# Refining a nanobody against an Acinetobacter carrier domain protein

The target was a carrier domain-containing protein from Acinetobacter, and the sequence used may represent just one of its domains. The binding site combined a helix near the C-terminus, the N-terminal residues and a short stretch from the middle of the chain. The binder was a 125-residue nanobody.

Target sequence: MTKKDIEAALISTLQEIQLVSGLECPPLTKNTTPLADLPQFDSKVWPIAVCLIGEKLGIDLPNDVNIFKKEDSCDSLDISEIVNKVLSLVENTIEIEIKKVYLQ

Starting nanobody: EVQLVESGGGLVQPGGSLRLSCAASRFTEDISLLYWVRQAPGKGLEWVSEIFSQSGRIKYPDSVKGRFTISRDNAKNTLYLQMNSLRPEDTAVYYCAAAILSRGGGGRSRLPDYRGQGTLVTVSS

Backbone model:
């Protein structure tokens, strides 16, 4: 799984959500901040986005972690930052498995 | 399918150095983690280093931190372990391994997804 795979899943999911909701989707770039830039993309919607991203990637993402903002902050993340946050969640899952197998 | 072959083991005196190599038939993009484990005589497997393929993050247990260095050469499909300041307790068979994150539930991942046959390192006077 690459950063490119994560970015594609993220962009596709955001476009699908806006389309299904009957809302405009502006051109998405690495500097887009979904919570700020997408119409009505809020607390009722981002958990659905997390679930759909996980489905596209074939992984279980925690849906109680808001990947669209900085931890303990009101600051929204851009596409590039969200991709890195998803990658970190994936790597933490593997690290937990390593601890289980090798007791280190 | 990925095949991993370790080399570079041998006999070395305490305080010496060895560099282990792990030749892969190919590195696939779905590999999330490359790592080394070792098994000392009569003991279980111990993790000794890891590198995450996408982020490049590297981790070591305290037992080898500062002495061992993992690295990779993507052009040669090769993973390395530089071992410095070797001690008798580092004597073990060293295995190169790779892991792919798979979906949870009934099909949960079992590490490693690929492992080589091992190379013996003996640290002795």
């Amino acid at each position: 799984m690459t950063k490119k795979d994560i970015e594609a899943a993220l962009i596709s999911t955001l476009q699908e959500i806006q389309l299904v909701s009957g809302l405009e989707c502006p051109p998405l770039t690495k500097n887009t901040t979904p919570l700020a830039d997408l119409p009505q993309f809020d607390s009722k919607v981002w958990p659905i986005a997390v679930c759909l991203i996980g489905e596209k990637l074939g992984i279980d993402l925690p849906n109680d972690v808001n990947i669209f903002k900085k931890e303990d902050s009101c600051d929204s993340l851009d596409i590039s930052e969200i991709v890195n946050k998803v990658l970190s969640l994936v790597e933490n899952t593997i690290e937990i498995e390593i601890k289980k197998v090798y007791l280190q | 399918e990925v095949q991993l072959v370790e080399s570079g083991g041998g006999l070395v005196q305490p305080g010496g150095s060895l560099r282990l190599s792990c030749a892969a038939s190919r590195f696939t993009e779905d590999i999330s983690l490359l790592y080394w484990v070792r098994q000392a005589p009569g003991k279980g497997l111990e993790w000794v280093s890891e590198i995450f393929s996408q982020s490049g993050r590297i981790k070591y247990p305290d037992s080898v931190k500062g002495r061992f260095t993992i690295s990779r050469d993507n052009a040669k499909n090769t993973l390395y372990l530089q071992m410095n300041s070797l001690r008798p307790e580092d004597t073990a068979v060293y295995y190169c391994a790779a892991a792919i994150l798979s979906r949870g539930g009934g099909g949960r991942s079992r590490l490693p997804d690929y492992r080589g046959q091992g190379t013996l390192v003996t640290v002795s006077s």

All structures and binding effects described here were computed predictions, presumably reasonable but never measured. Residues are numbered sequentially along each chain, not by an antibody scheme.

The target offered a hydrophobic strip of L87, V90, I94, I98 and Y102, bordered by the acidic E91 and E95. In the starting model, the nanobody's CDR2 loop faced these glutamates, CDR1 and several framework residues lay along the strip, and CDR3 reached toward the target's G58 and I59. Each round mutated the best design so far, called the current lead.

Round 1. F52W enlarged a CDR2 residue that rested against the target's E91 and I94. Introduced into the binder, it improved the predicted affinity, and the variant became the current lead. The tryptophan kept both contacts and also reached target E95. Elsewhere, binder L101 gained a backbone hydrogen bond with target M1 and binder R108 a salt bridge with target D60, while a few packing contacts disappeared. The broader ring probably covered the helix more fully, including the nonpolar stems of its glutamates.

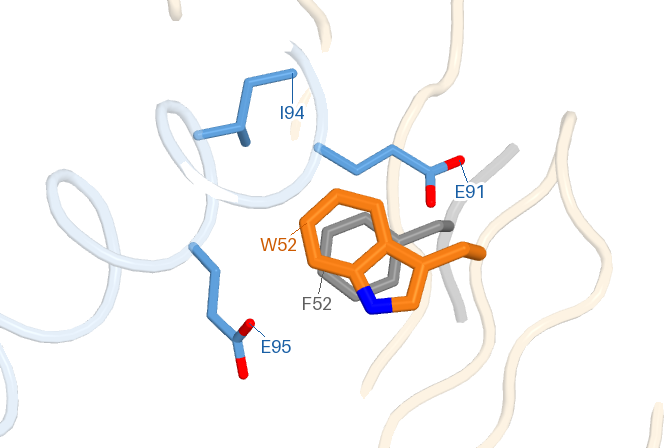
F52W beside target E91, I94 and E95, with the old side chain in gray, the new one in orange and target residues in blue. Each close-up shows one of several predicted models, with close polar atoms joined by dashes; only those that persist from model to model count as bonds in the text.

Round 2. S32T+Y35L+E50L+R57Q altered CDR1 and CDR2. Binder S32 had grazed target M1 and I94, while Y35 had packed against target I98 and Y102 and hydrogen-bonded to the latter. Binder E50 had formed a salt bridge with target K99, as had R57 with target E91 and E95. In silico, affinity declined steeply relative to the current lead. No reliable complex emerged. Removing the salt bridges along with an aromatic contact was a plausible cause, though no single mutation could be blamed.

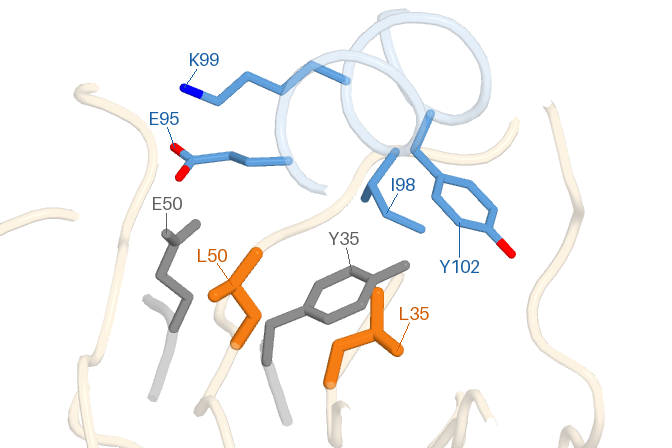
Y35L and E50L with target E95, I98, K99 and Y102.

Round 3. E29D+L34I+W52F+S109A included a reversal at position 52, where tryptophan covered target E91, I94 and E95. Binder E29 had skimmed target T2, L34 had no lasting contact, and S109 had hydrogen-bonded to the backbone of target L57. The predicted effect was unfavorable for binding, and the set was dropped. The phenylalanine missed target I94, while D29 and A109 made backbone hydrogen bonds with target M1 and G58, respectively. Given round 1, the smaller ring was the likeliest contributor.

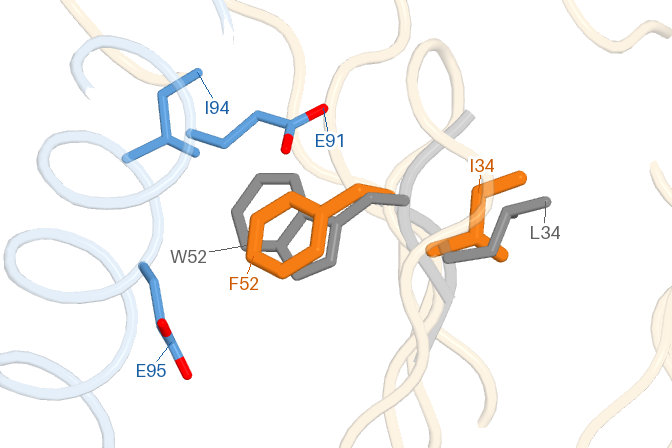
W52F and L34I with target E91, I94 and E95.

Round 4. E29D alone shortened the CDR1 glutamate that lightly touched target T2. Computed binding was essentially unaltered, so the current lead stayed. The aspartate only brushed target M1 and T2. This suggested a peripheral position and pointed to the other mutations as the source of the decline in round 3.

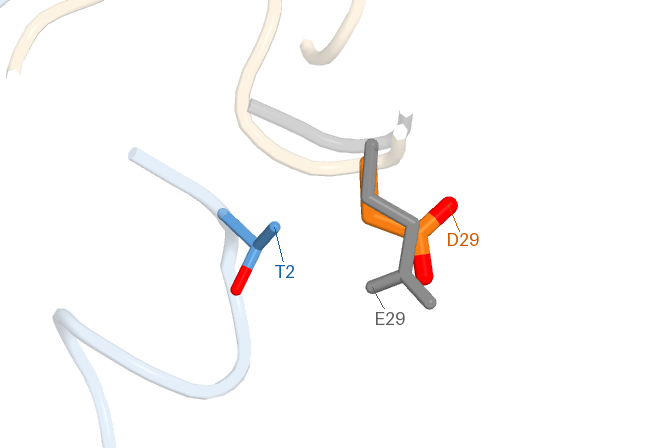
E29D with target T2.

Round 5. W52V+S55I replaced the tryptophan lying on the target helix and a nearby serine that hydrogen-bonded to target E91. Together they severely compromised the predicted affinity and were discarded. The nanobody could not be placed with confidence. Valine probably covered too little of the helix, and isoleucine could not supply a side-chain hydrogen bond, but the two effects were not separated.

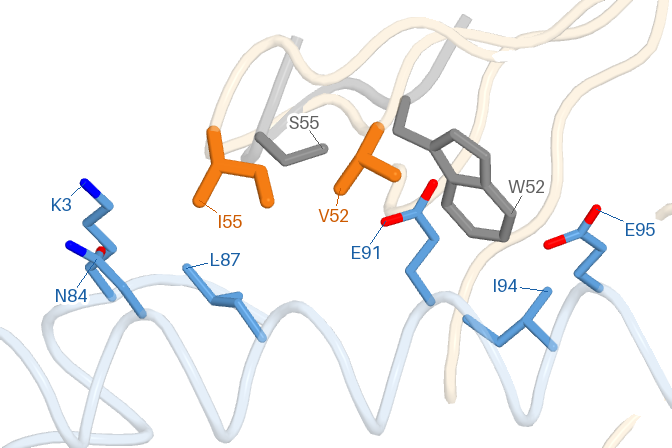
S55I and W52V with target K3, N84, L87, E91, I94 and E95.

Round 6. S55G removed the side chain of that same serine next to target E91. Modelled affinity was on par with the current lead, which was retained. Glycine made no stable target contact, and binder Q54 lost its hold on target T2 and K3, while binder D30 and I31 gained hydrogen bonds to target M1. The serine's bonds seemed either dispensable or offset by the new ones.

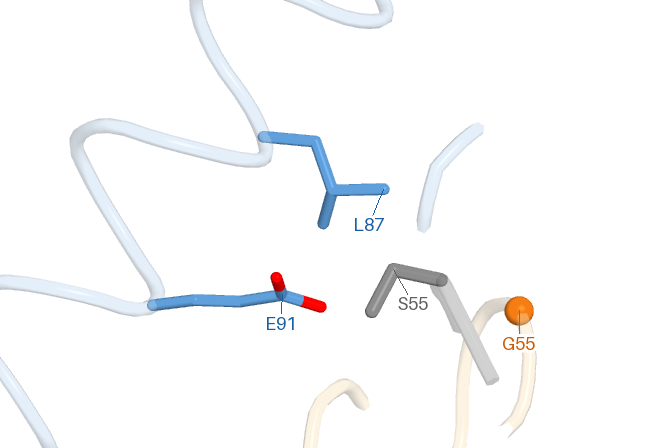
S55G with target L87 and E91.

Round 7. S32V+W52H changed the serine that grazed target M1 and I94 and the tryptophan spanning target E91, I94 and E95. The pair was predicted to be unfavorable for binding and was not kept. Valine packed against target M1 and I94, but histidine retained only E91, and binder L101 lost contact with I94. Reduced coverage at position 52 may have outweighed any benefit at position 32.

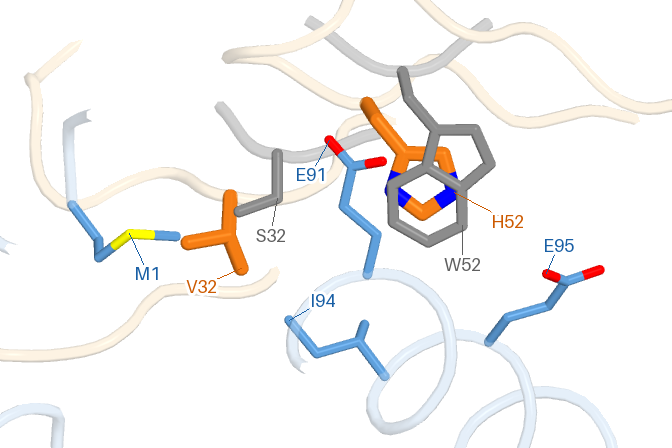
W52H and S32V with target M1, E91, I94 and E95.

Round 8. S55E put a glutamate in place of the serine hydrogen-bonded to target E91. Computed binding was much weaker, and the current lead stood. No dependable binding geometry was found. Since glycine had been tolerated, loss of the hydroxyl was an unlikely explanation. More probably the new negative charge repelled target E91, or the longer side chain did not fit.

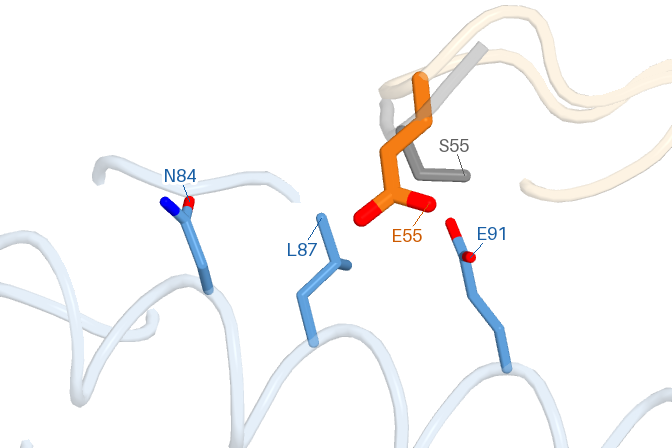
S55E with target N84, L87 and E91.

Round 9. E29D+R103L+G105P+D113E mainly concerned CDR3. Binder R103 had hydrogen-bonded to the backbone of target K56, D113 had leaned on target I98, E29 had skimmed target T2, and G105 had no persistent contact. Introduced together, the mutations improved the predicted affinity, and all four joined F52W in the current lead. The leucine only brushed target K56, L57 and G58, and contacts at the other three positions were unchanged, leaving the gain unexplained. Proline may have stiffened the loop, but it was not tested alone.

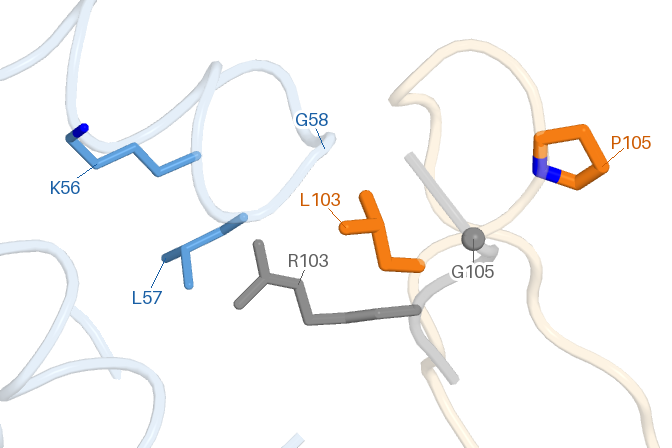
R103L and G105P with target K56, L57 and G58.

Round 10. Y35H exchanged the tyrosine that packed against target I98 and Y102 and hydrogen-bonded to Y102. In silico, affinity roughly matched the current lead, so tyrosine stayed. Histidine kept only the packing against target Y102, suggesting that a ring at this spot mattered more than the hydrogen bond.

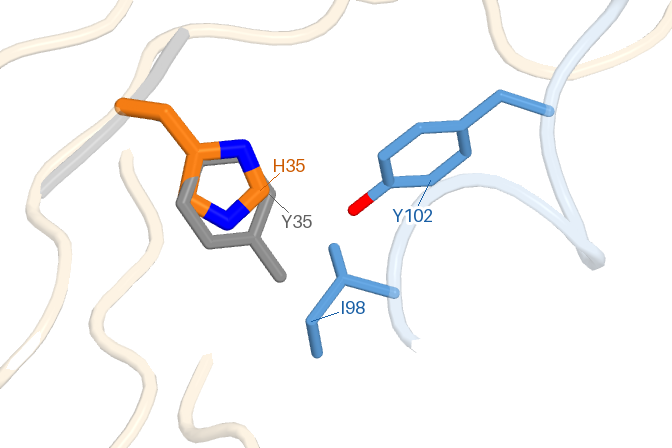
Y35H with target I98 and Y102.

Round 11. L33Y+Y35D+L103G+R108K changed that tyrosine along with three residues in only light contact: L33 with target I98, L103 with target K56 to G58, and R108 with target G58 and D60. The predicted effect was strongly unfavorable for binding, and the set was rejected. There was no trustworthy complex to inspect. An aspartate could have suited the hydrophobic strip poorly, although the other mutations may also have contributed.

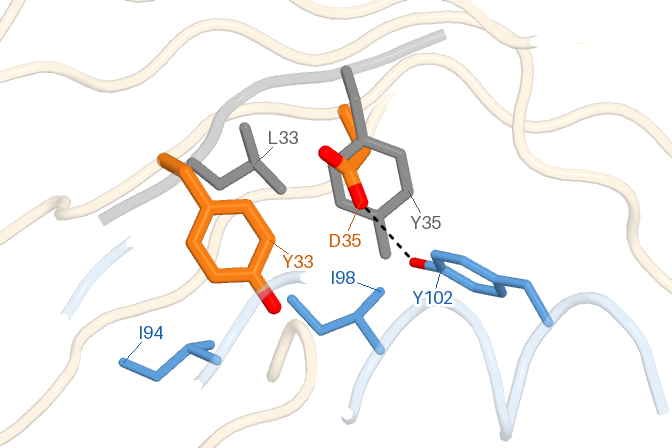
Y35D and L33Y with target I94, I98 and Y102.

Round 12. D30P+L101V altered an aspartate at the edge of target M1 and T2 and a leucine that packed against target M1 and I94 and shared a backbone hydrogen bond with M1. Computed binding was far weaker, and neither mutation was kept. Both new residues retained their predecessors' contacts. Binder Q54 and S55 lost hydrogen bonds to target K3 and E91, but similar losses had been tolerated in round 6. The contacts therefore did not explain the size of the drop.

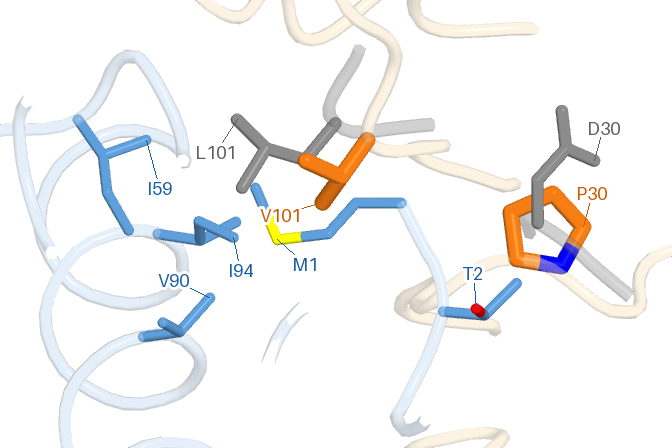
L101V and D30P with target M1, T2, I59, V90 and I94.

Round 13. Q54R+K59A+A99D+E113V involved CDR2 and CDR3. Binder Q54 had touched target T2 and L87 and hydrogen-bonded to the K3 backbone, K59 had formed a salt bridge with target E95, and A99 and E113 had both rested on target I98. The combination badly compromised the predicted affinity and was set aside. No convincing bound arrangement remained. Possible causes included a charge pressed against target I98, the missing salt bridge and crowding near the target's N-terminus.

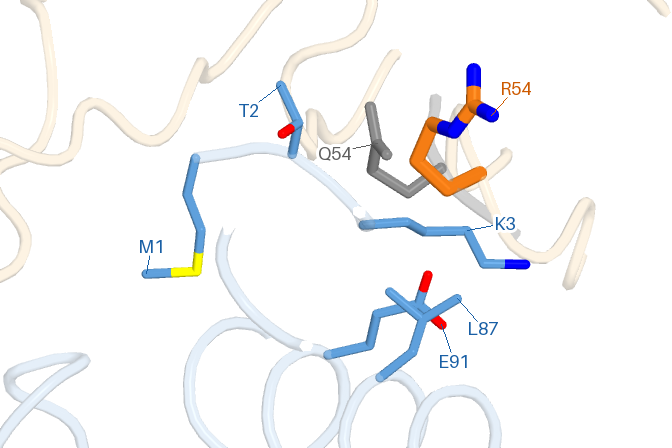
Q54R with target M1, T2, K3, L87 and E91.

Round 14. L111R replaced a CDR3 leucine seated against target I94, E97 and I98. Modelled affinity fell far below that of the current lead, so leucine stayed. The arginine left I94 and I98 and made only glancing contact with target G58, I59 and E97. Despite the nearby glutamate, no salt bridge appeared. This single mutation suggested that the position depended on nonpolar packing.

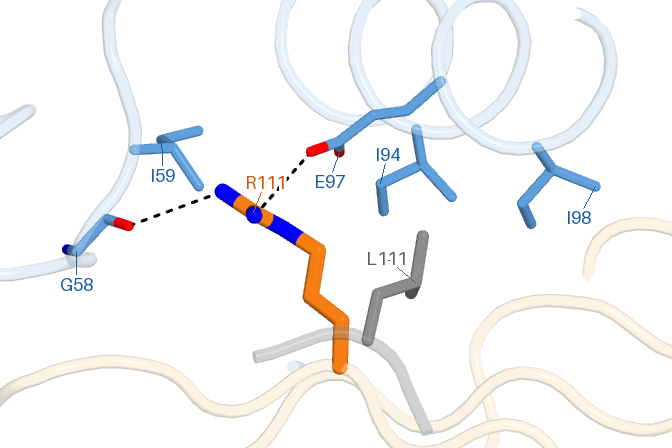
L111R with target G58, I59, I94, E97 and I98.

Round 15. S32F+P112D changed the serine that grazed target M1 and I94 and a proline with no sustained target contact. The predicted effect was favorable for binding, and both mutations entered the current lead. Phenylalanine packed against target M1, L87, V90, E91 and I94, whereas the aspartate made no lasting contact. The ring probably filled underused space between the target's N-terminus and helix, although an indirect effect of P112D could not be excluded.

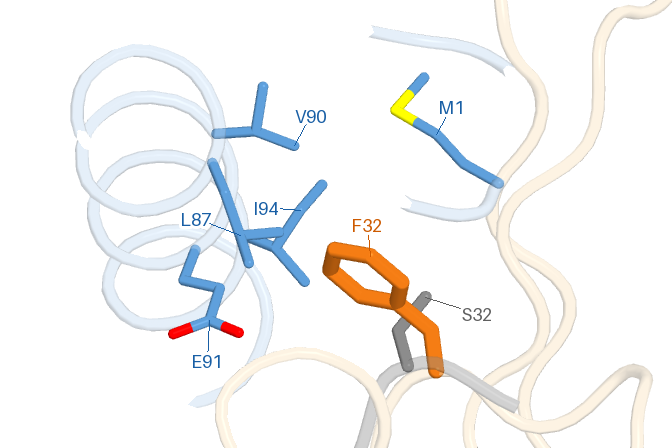
S32F with target M1, L87, V90, E91 and I94.

Round 16. W52S substituted a small polar residue for the tryptophan over target E91, I94 and E95. Computed binding was weaker, and tryptophan was retained. Serine touched and hydrogen-bonded to target E91 but reached neither I94 nor E95. The new hydrogen bond apparently could not replace the ring's broad packing.

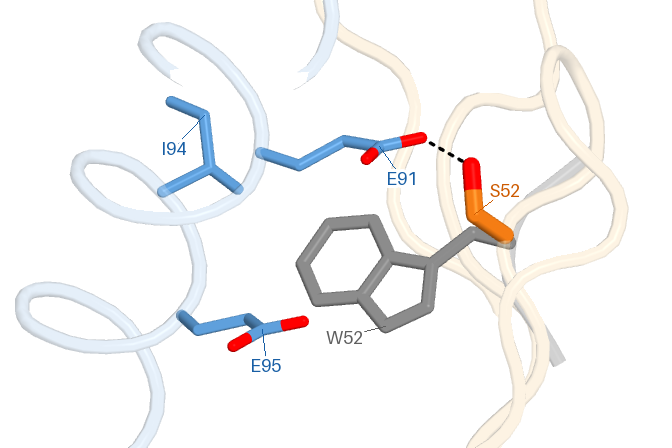
W52S with target E91, I94 and E95.

The best design overall came from round 15 and carried E29D+S32F+F52W+R103L+G105P+P112D+D113E. It was predicted to bind far better than the starting nanobody, with a confidently modelled interface.

Final nanobody: EVQLVESGGGLVQPGGSLRLSCAASRFTDDIFLLYWVRQAPGKGLEWVSEIWSQSGRIKYPDSVKGRFTISRDNAKNTLYLQMNSLRPEDTAVYYCAAAILSLGPGGRSRLDEYRGQGTLVTVSS

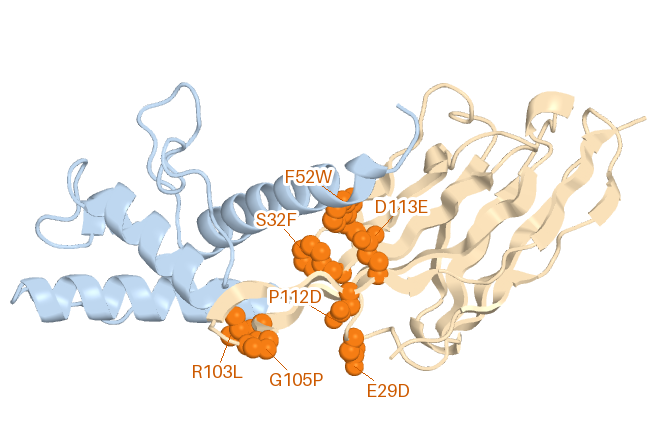
The final complex, with the target in pale blue, the binder in pale orange and side chains that differ from the start as orange spheres.

Overall, the predictions favored large, mostly nonpolar side chains gathered around target I94. The clearest cases were tryptophan at binder position 52, which outperformed phenylalanine and serine in single mutations, and leucine at 111, which far outperformed arginine. Phenylalanine at 32 and leucine at 101 fitted the same picture, though their evidence came from paired mutations. Farther along the strip, target Y102 accepted either tyrosine or histidine at binder position 35, with framework V37 and L45 packed alongside.

Around this core, the favored designs kept binder R57 and K59 opposite the target's acidic E91 and E95, binder E50 paired with target K99, and binder Q54 near the target's N-terminus, although none of these was tested alone. Binder position 55 did best with a small residue, serine or glycine, and position 29 accepted either acidic side chain. The predictions argued against shrinking residue 52, placing glutamate at 55 or putting arginine at 111, and more tentatively against aspartate at 35 or 99, where the binder faced the hydrophobic strip.